User: The target is the Vibrio type III secretion system chaperone YscW: MKKPLWSGLIFLVALSGCSQSISNSDFSKKSQAQVYGWISIDDYFSPVATRVEVDMCQVINNQCLTSAAQEYKGIQLPIQYSFLISPLQAGDGSMKIRARLLDKGNVVAQSLVEYHFEPGEMRVDIVLSSVKN

The starting antibody Fv, numbered sequentially along each chain, is: VH: EVQLQQSGAELVKPGASVKISCKASGYTFTSYHMNWVKQSRGKSLEWIGYIKTKDDSTNYNQRFKGKATLTVDKSSSTAYIQLNSLTSEDSAVYYCARLLVTEGIGLDYWGQGTSVTVSS VL: DIVMTQTTSSLSASLGDRVTISCRASQDINDRLNWYQQKPDGTVKLLLYYADNLQSGVPSRFSGSGSGTDYSLTISNLEPEDIATYYCQQYGNPPATFGGGTKLEIK

The predicted pose of the binder on its target:
């Protein structure tokens, strides 16, 4: 009935105690989070920037390690974004969302938002602030 | 509930200045930019500019530089527009409007408008 | 400045009708377009933002469409409170500019 997908990638937790037999597809659907929302700038107008980078990162020992990333090129804010995050990508569940607006390779606006992993849909709107010159 | 309450109508002579107030309530004043919009009688709306309520920085429509000065008083949650060297072309209704940035970009709440009449 | 053109300045329709108000930009504004309603008493309200997103508290009979330079506001099942002037507004390139307005009257 259930197809185990336990070889290494999903089994970051203890090997015994609970028998878990999860197919990769079923695991992805039932335990994933969809994080979505708007990315906008704290301004009426946005320059046509070369790209927007959005990173989901795990917080491990006060370090932010990117576990998923998206890039939007040739855009003007505001935009809509969406991530699909697995438990493996979330680590202990403490995450941050980092969004950056780049113009000619320079970060001109950014924001860092707290996110706590929870299966299901969660809307997180992100407002970027200009970086100081 | 968000409310923007503007000061009352002004009747002024050419060459004078006026200062219109816009008192905000029902939200954190320093979290949104305050815009001003002009509407001449029977005409469309013109964007004047905005002021960032947190740090007082401004962004003006070039057409209104020198005519309009935007300020805020954070302690009273009040935004102001001062219009200088008034002429009959400045007769209009002036609106304050709050800038929404979290679900796209738009002027989501507007004051009731302040009529300015410049007569010789 | 980007010129926003609403070619229909006045429109008369019956209750229950479906009306469409057009707005054209002088250049591509990439969906950076809002719709505002101004009631006869001067009250102004945001209806739609980012071309087709409905503002909170606005009835679902209002909808937006279009892209590039051509945009539309549609009101289905027209109601008496829809008597107003409707303005499009772009924010794709400063300064923000408004269309000339379309006055809607109900017979």
């Amino acid at each position: 009935m259930k197809k185990p997908l336990w070889s290494g990638l999903i089994f970051l937790v203890a090997l015994s105690g609970c028998s878990q037999s999860i197919s990769n597809s079923d695991f992805s659907k039932k335990s994933q989070a969809q994080v979505y929302g708007w990315i906008s700038i704290d301004d009426y107008f946005s320059p046509v920037a070369t790209r927007v980078e959005v990173d989901m990162c795990q917080v491990i020992n006060n370090q932010c390690l990117t576990s998923a990333a998206q890039e939007y090129k040739g855009i003007q804010l505001p935009i809509q974004y969406s991530f699909l995050i697995s438990p493996l990508q979330a680590g202990d569940g403490s995450m941050k969302i980092r969004a950056r607006l780049l113009d000619k390779g320079n970060v001109v606006a950014q924001s860092l938002v707290e996110y706590h992993f929870e299966p299901g849909e969660m809307r997180v709107d992100i407002v970027l602030s200009s970086v100081k010159n | 509930e968000v409310q923007l309450q503007q000061s009352g109508a002004e009747l002024v002579k050419p060459g004078a200045s006026v200062k219109i107030s816009c008192k905000a309530s029902g939200y954190t004043f320093t979290s949104y930019h305050m815009n001003w919009v002009k509407q001449s009688r029977g005409k469309s709306l013109e964007w004047i500019g905005y002021i960032k309520t947190k740090d007082d920085s401004t962004n003006y429509n070039q057409r209104f530089k020198g005519k309009a000065t935007l300020t805020v008083d954070k302690s009273s949650s009040t935004a102001y527009i001062q219009l200088n060297s008034l002429t009959s072309e400045d007769s209009a209704v002036y609106y304050c409007a709050r800038l929404l940035v979290t679900e796209g970009i738009g002027l989501d709440y507007w004051g009731q408008g302040t009529s300015v009449t410049v007569s010789s | 400045d980007i010129v926003m053109t609403q070619t229909t300045s006045s429109l008369s329709a019956s209750l229950g009708d479906r009306v469409t108000i057009s707005c054209r930009a002088s250049q591509d504004i990439n969906d950076r377009l809002n719709w505002y309603q101004q009631k006869p008493d001067g009250t102004v309200k945001l209806l739609l933002y980012y071309a087709d997103n409905l503002q909170s508290g606005v009835p679902s009979r209002f909808s937006g469409s279009g892209s590039g330079t051509d945009y539309s506001l549609t009101i289905s099942n027209l109601e008496p409170e829809d008597i107003a002037t409707y303005y499009c507004q772009q924010y794709g390139n400063p300064p923000a500019t408004f269309g000339g307005g379309t006055k809607l009257e109900i017979k």

Advisor: Every structure here, and every gain, loss or tie, is a computational estimate rather than a measurement.

User: What does VL Pro94Ser, in CDR-L3, do?

Advisor: Predicted affinity increases, and this candidate becomes the current lead. Proline and serine both rest against target Phe45, so the contacts don't explain the gain. Removing proline's rigid ring may let the loop settle more comfortably.

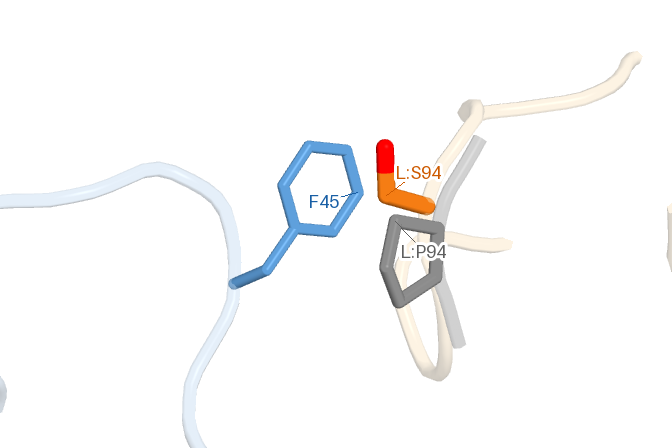
VL Pro94Ser beside target Phe45, with the old side chain in gray, the new one in orange and the target in blue. These views use one predicted model apiece and draw its polar contacts as dashes; some don't hold up in repeat predictions, and the text doesn't count them.

User: How about VL Asp52Asn, in CDR-L2?

Advisor: The swap is predicted to be harmless but brings no gain, so the current lead stays. Neither side chain keeps a steady contact with the target, which probably explains why the charge matters little.

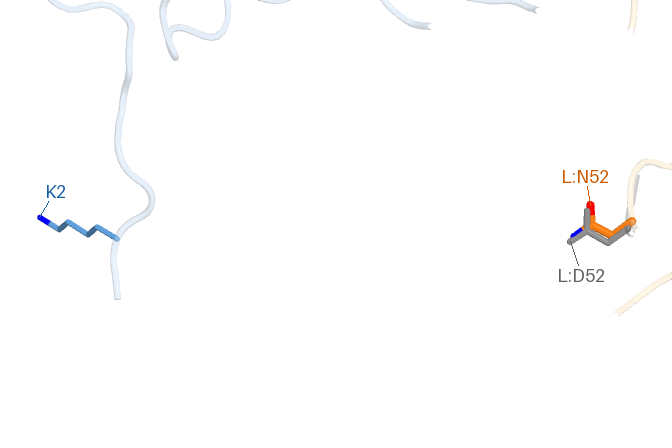
VL Asp52Asn, shown with target Lys2.

User: And VH Glu103Gln, in CDR-H3?

Advisor: It ranks about level and is not kept. Glutamate lies against target Trp38 and Arg123 and forms a salt bridge with the arginine. Glutamine still leans on Arg123 but loses the bridge and the Trp38 contact, suggesting that neither contributes much overall.

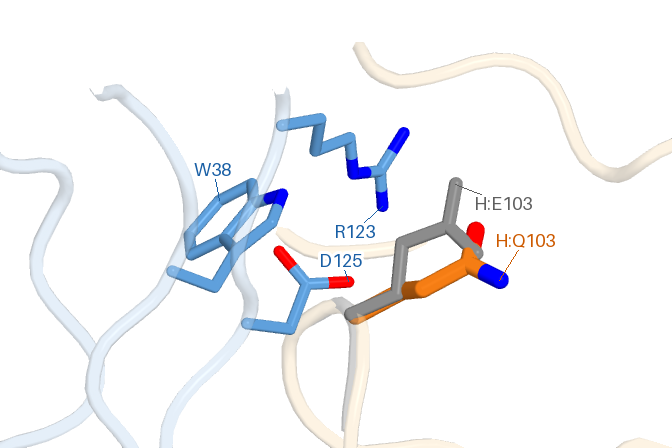
VH Glu103Gln with target Trp38, Arg123 and Asp125.

User: What if VH Val101Arg and Gly104Met in CDR-H3 are combined with VL Gln89Phe and Ser94Trp in CDR-L3?

Advisor: The predicted effect is strongly negative, and the set is dropped. In the current lead, the VH Val101 backbone hydrogen-bonds to target Ser40, and VH Gly104 grazes target Trp38 and Pro78. VL Gln89 hydrogen-bonds to target Tyr44, while VL Ser94 meets target Phe45. The candidate has no reliable modelled pose. Every swap adds bulk, so crowding is plausible, but none can be singled out.

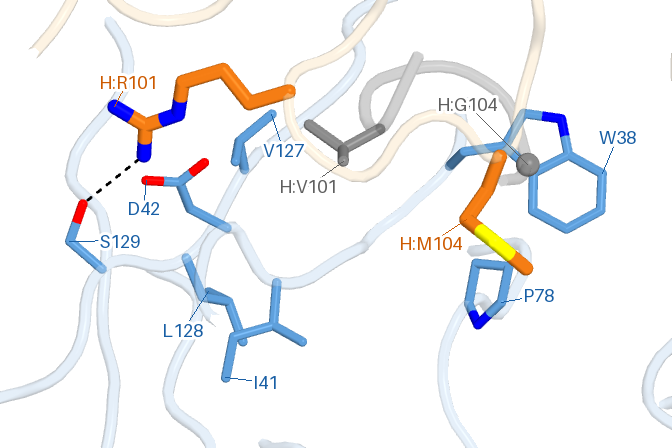
VH Val101Arg and Gly104Met amid target residues including Trp38, Ile41, Asp42, Pro78 and Val127.

User: What about VH Lys52Ile in CDR-H2 and Val101His in CDR-H3, with VL Tyr50His in CDR-L2 and Gly92Asn in CDR-L3?

Advisor: This candidate ranks far lower and is set aside. The original VH Lys52 hydrogen-bonds to the backbone of target Asp42, and VL Tyr50 covers target Trp38 and Pro78. The backbones of VH Val101 and VL Gly92 bond to target Ser40 and Gln76, respectively. Isoleucine cannot make lysine's side-chain bond, and histidine offers less aromatic surface than tyrosine. With no trustworthy pose for the candidate, though, the cause remains open.

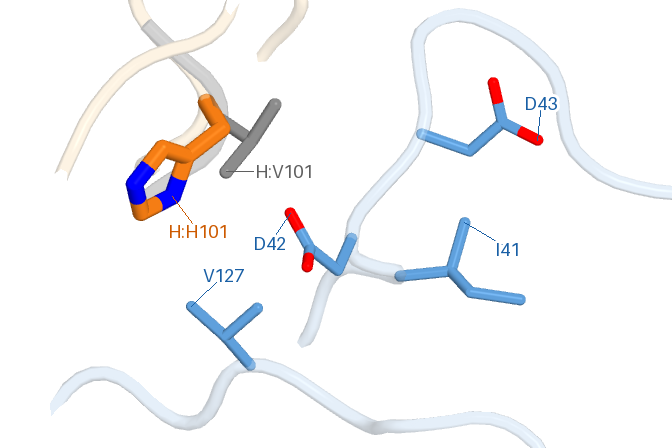
VH Val101His laid onto the earlier design's pose, near target Ile41, Asp42, Asp43 and Val127.

User: How does VH His33Tyr, in CDR-H1, fare?

Advisor: It is predicted to impair binding severely, so histidine stays. Tyrosine preserves the hydrogen bond to target Asp42 and adds a bond to its backbone. VH Lys52 also gains a salt bridge to Asp42, and VL Tyr91 reaches target Phe45. However, VH Asn35, Thr102 and Ile105 lose their packing against target Tyr44, Val127 and Pro78, respectively. The longer side chain may shift the fit, trading that packing for polar bonds.

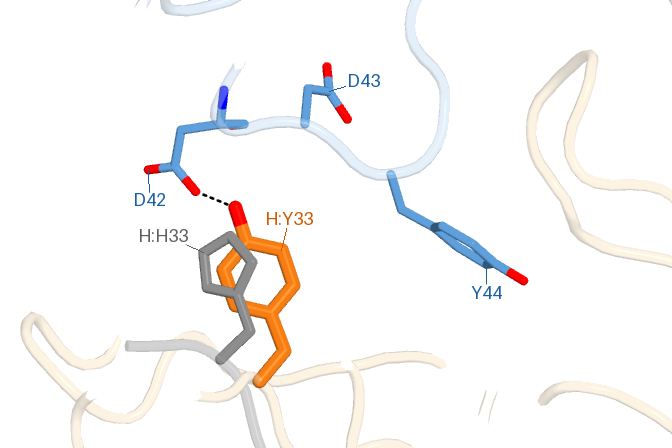
VH His33Tyr beside target Asp42, Asp43 and Tyr44.

User: And VH Leu99Phe, in CDR-H3?

Advisor: Predicted affinity decreases sharply, and the current lead stands. Leucine nestles against target Tyr44, whereas the phenylalanine candidate cannot be placed with confidence. Both are hydrophobic, so the likely problem is shape: a larger, rigid ring may not fit beside the tyrosine.

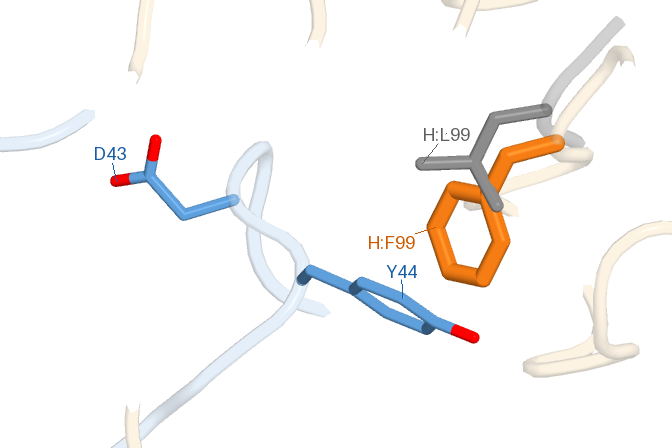
VH Leu99Phe next to target Asp43 and Tyr44.

User: What comes of VH Glu103Gly together with VL Asp52Asn and the CDR-L3 swaps Gly92Ser and Asn93Ser?

Advisor: The combination is predicted to be helpful and becomes the current lead. VH position 103 gives up its side-chain packing and its salt bridge to target Arg123, while the glycine backbone hydrogen-bonds to target Trp38. VL Ser92 keeps the backbone bond to target Gln76, VL Ser93 skims target Phe45 as asparagine does, and VL Asn52 just brushes target Met1.

Glycine's flexibility may let CDR-H3 approach the target's strand more closely. VL Asp52Asn is neutral alone, but the credit cannot be assigned to any one swap.

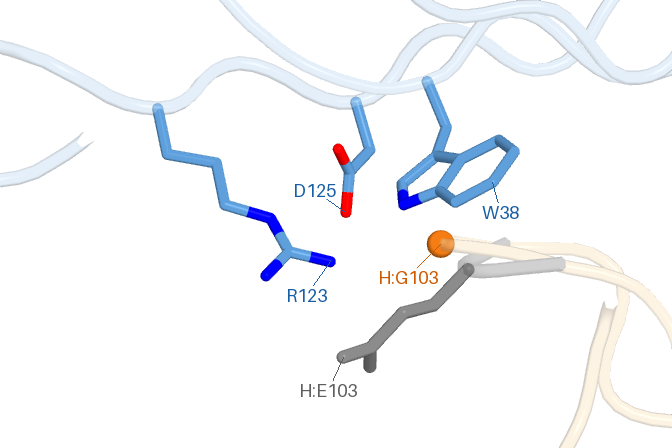
VH Glu103Gly with target Trp38, Arg123 and Asp125.

User: What happens with VH Leu107Phe in CDR-H3, plus VL Asp31Asn in CDR-L1, Ala51Thr in CDR-L2 and Gln89Phe?

Advisor: Predicted affinity increases greatly, and all four carry forward in the current lead. VL Phe89 replaces glutamine's hydrogen bond to target Tyr44 with packing, while VH Phe107 touches that tyrosine more lightly than leucine does. VL Asn31 loses a faint contact with target Met1, and VL position 51 has no steady partner before or after.

Nearby, VH Trp47 lets go of Tyr44. VH Tyr50 moves its hydrogen bond from the side chain of target Asp43 to the backbone, and VH Lys52 trades its bond to the target Asp42 backbone for packing on both aspartates. A better aromatic fit around Tyr44 may explain the gain, though no swap is isolated. VL Gln89Phe also appears in an earlier set that ranks far lower, so its companions matter.

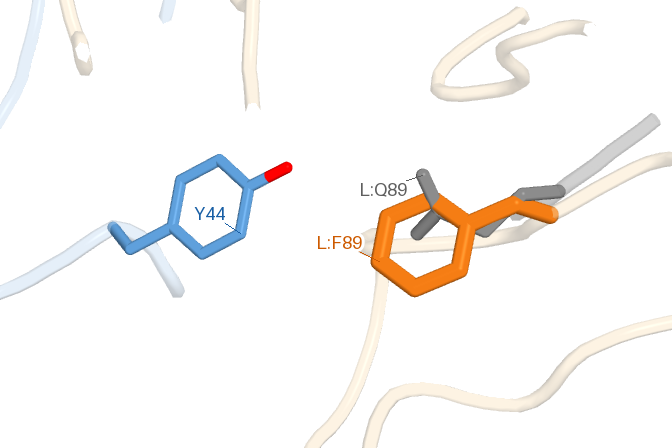
VL Gln89Phe beside target Tyr44.

User: What is the result for VL Ala96Tyr, in CDR-L3?

Advisor: It is predicted to be very harmful, so alanine remains. Alanine sits against target Phe45, and tyrosine reaches both Phe45 and Tyr44. VH Val101 regains a backbone bond to target Ser40 but loses target Ile41, while VH Trp47 loses Phe45 and VH Lys52 loses its packing on target Asp43. The added ring probably displaces neighbors that already fit well.

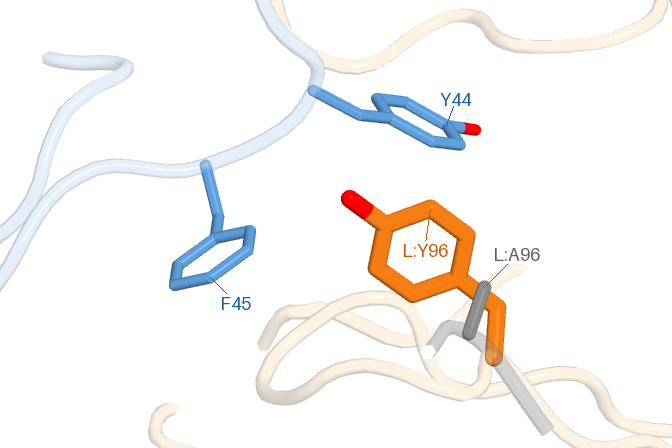
VL Ala96Tyr with target Tyr44 and Phe45.

User: And VL Ile29Asp, in CDR-L1?

Advisor: The predicted effect is neutral, leaving the current lead in place. Both residues only graze target Gln76, so even exchanging a hydrophobic side chain for a charged one seems to matter little to the interface.

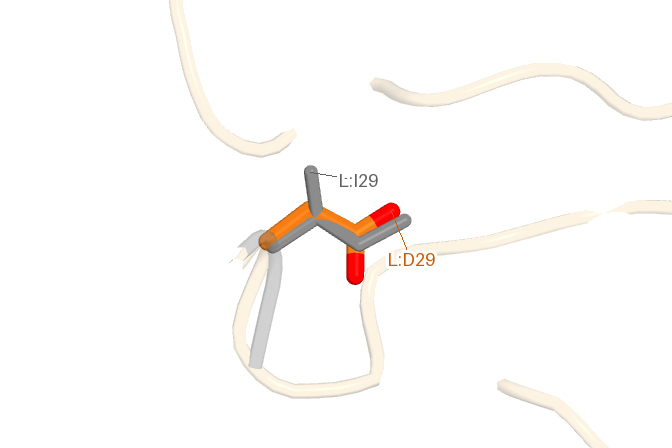
VL Ile29Asp, with no target residue close enough to be drawn.

User: What about VL Tyr50Phe?

Advisor: Predicted affinity is about unchanged, and tyrosine is retained. Either ring lies against target Trp38 and Pro78, although VH Val101 slips off target Ile41 in the candidate. The hydroxyl appears dispensable, with the ring supplying the contact.

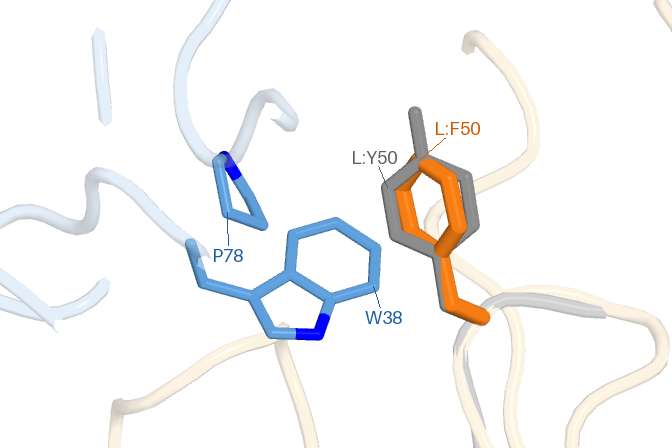
VL Tyr50Phe beside target Trp38 and Pro78.

User: How does VH Asn59Trp, in CDR-H2, compare?

Advisor: It ranks roughly the same and is not adopted. Asparagine hardly reaches target Asp43 and Phe45, while tryptophan presses against both. There is evidently room for a large ring, but the contacts don't show why filling it earns nothing.

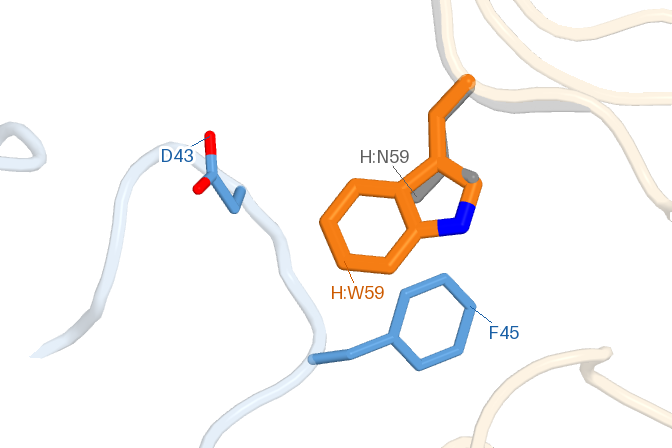
VH Asn59Trp near target Asp43 and Phe45, with the old binder laid onto the new pose.

User: And VH Tyr50His with VL Ile29Thr, Arg32Asp in CDR-L1, and Phe89Leu?

Advisor: The set is predicted to impair binding greatly and is discarded. In the current lead, VH Tyr50 rests on target Asp43 and bonds to its backbone, VL Phe89 meets target Tyr44, and VL Ile29 skims target Gln76. VL Arg32 lies along Gln76 and hydrogen-bonds to the target backbone at Gln76, Leu77 and Pro78.

No dependable pose emerges for the candidate. Aspartate is short and cannot donate arginine's hydrogen bonds, making that swap a reasonable suspect, but the smaller side chains at VH 50 and VL 89 could also contribute.

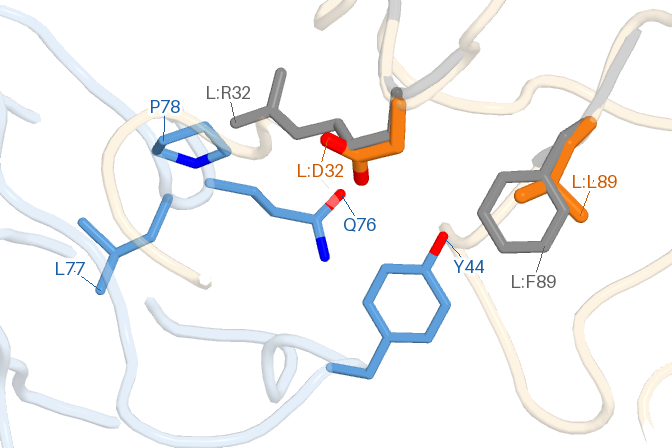
VL Arg32Asp and Phe89Leu with target Tyr44, Gln76, Leu77 and Pro78.

User: Which design is best overall?

Advisor: The current lead, which ranks far higher than the start and has a confidently modelled interface. It carries VH Glu103Gly and Leu107Phe, with VL Asp31Asn, Ala51Thr, Asp52Asn, Gln89Phe, Gly92Ser, Asn93Ser and Pro94Ser.

Its sequence is: VH: EVQLQQSGAELVKPGASVKISCKASGYTFTSYHMNWVKQSRGKSLEWIGYIKTKDDSTNYNQRFKGKATLTVDKSSSTAYIQLNSLTSEDSAVYYCARLLVTGGIGFDYWGQGTSVTVSS VL: DIVMTQTTSSLSASLGDRVTISCRASQDINNRLNWYQQKPDGTVKLLLYYTNNLQSGVPSRFSGSGSGTDYSLTISNLEPEDIATYYCFQYSSSPATFGGGTKLEIK

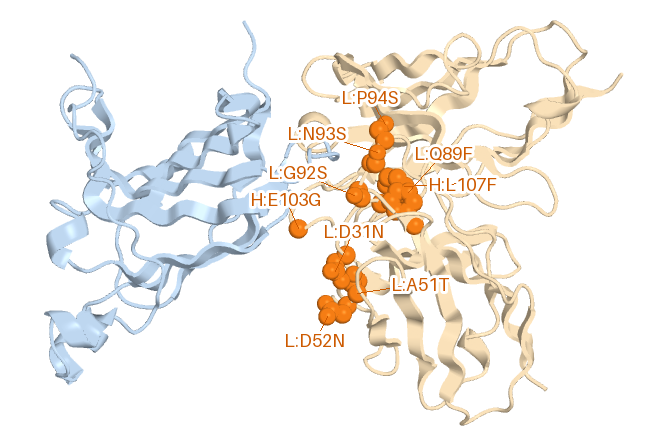
The whole final complex, with the target in pale blue, the binder in pale orange and side chains that differ from the start as orange spheres.

User: What does this target want from a binder?

Advisor: The predictions favor a close, uncrowded fit around target Tyr44 and Phe45. VH Leu99 and VL Phe89 and Tyr91 provide hydrophobic surface for Tyr44, while VH Trp47 and the small VL Ser94 and Ala96 accommodate Phe45.

Polar partners suit target Asp42 and Asp43: VH His33 and Tyr50 make hydrogen bonds, and VH Lys52 makes salt bridges. Target residues 76 to 78 pair with a long hydrogen-bond donor, VL Arg32, supported at Gln76 by VL Asn30 and Ser92. Target Trp38 and Pro78 accept either tyrosine or phenylalanine at VL 50.

In CDR-H3, the best design uses compact residues, with VH Val101 against target Ile41 and Val127 and the VH Gly103 backbone bonded to target Ser40. A salt bridge to target Arg123 appears unnecessary.

The predictions argue against larger rings at VH 33, VH 99 and VL 96, even where they add contacts. They also suggest caution with enlarging VH Val101 or replacing VL Arg32, although those swaps appear only in combinations.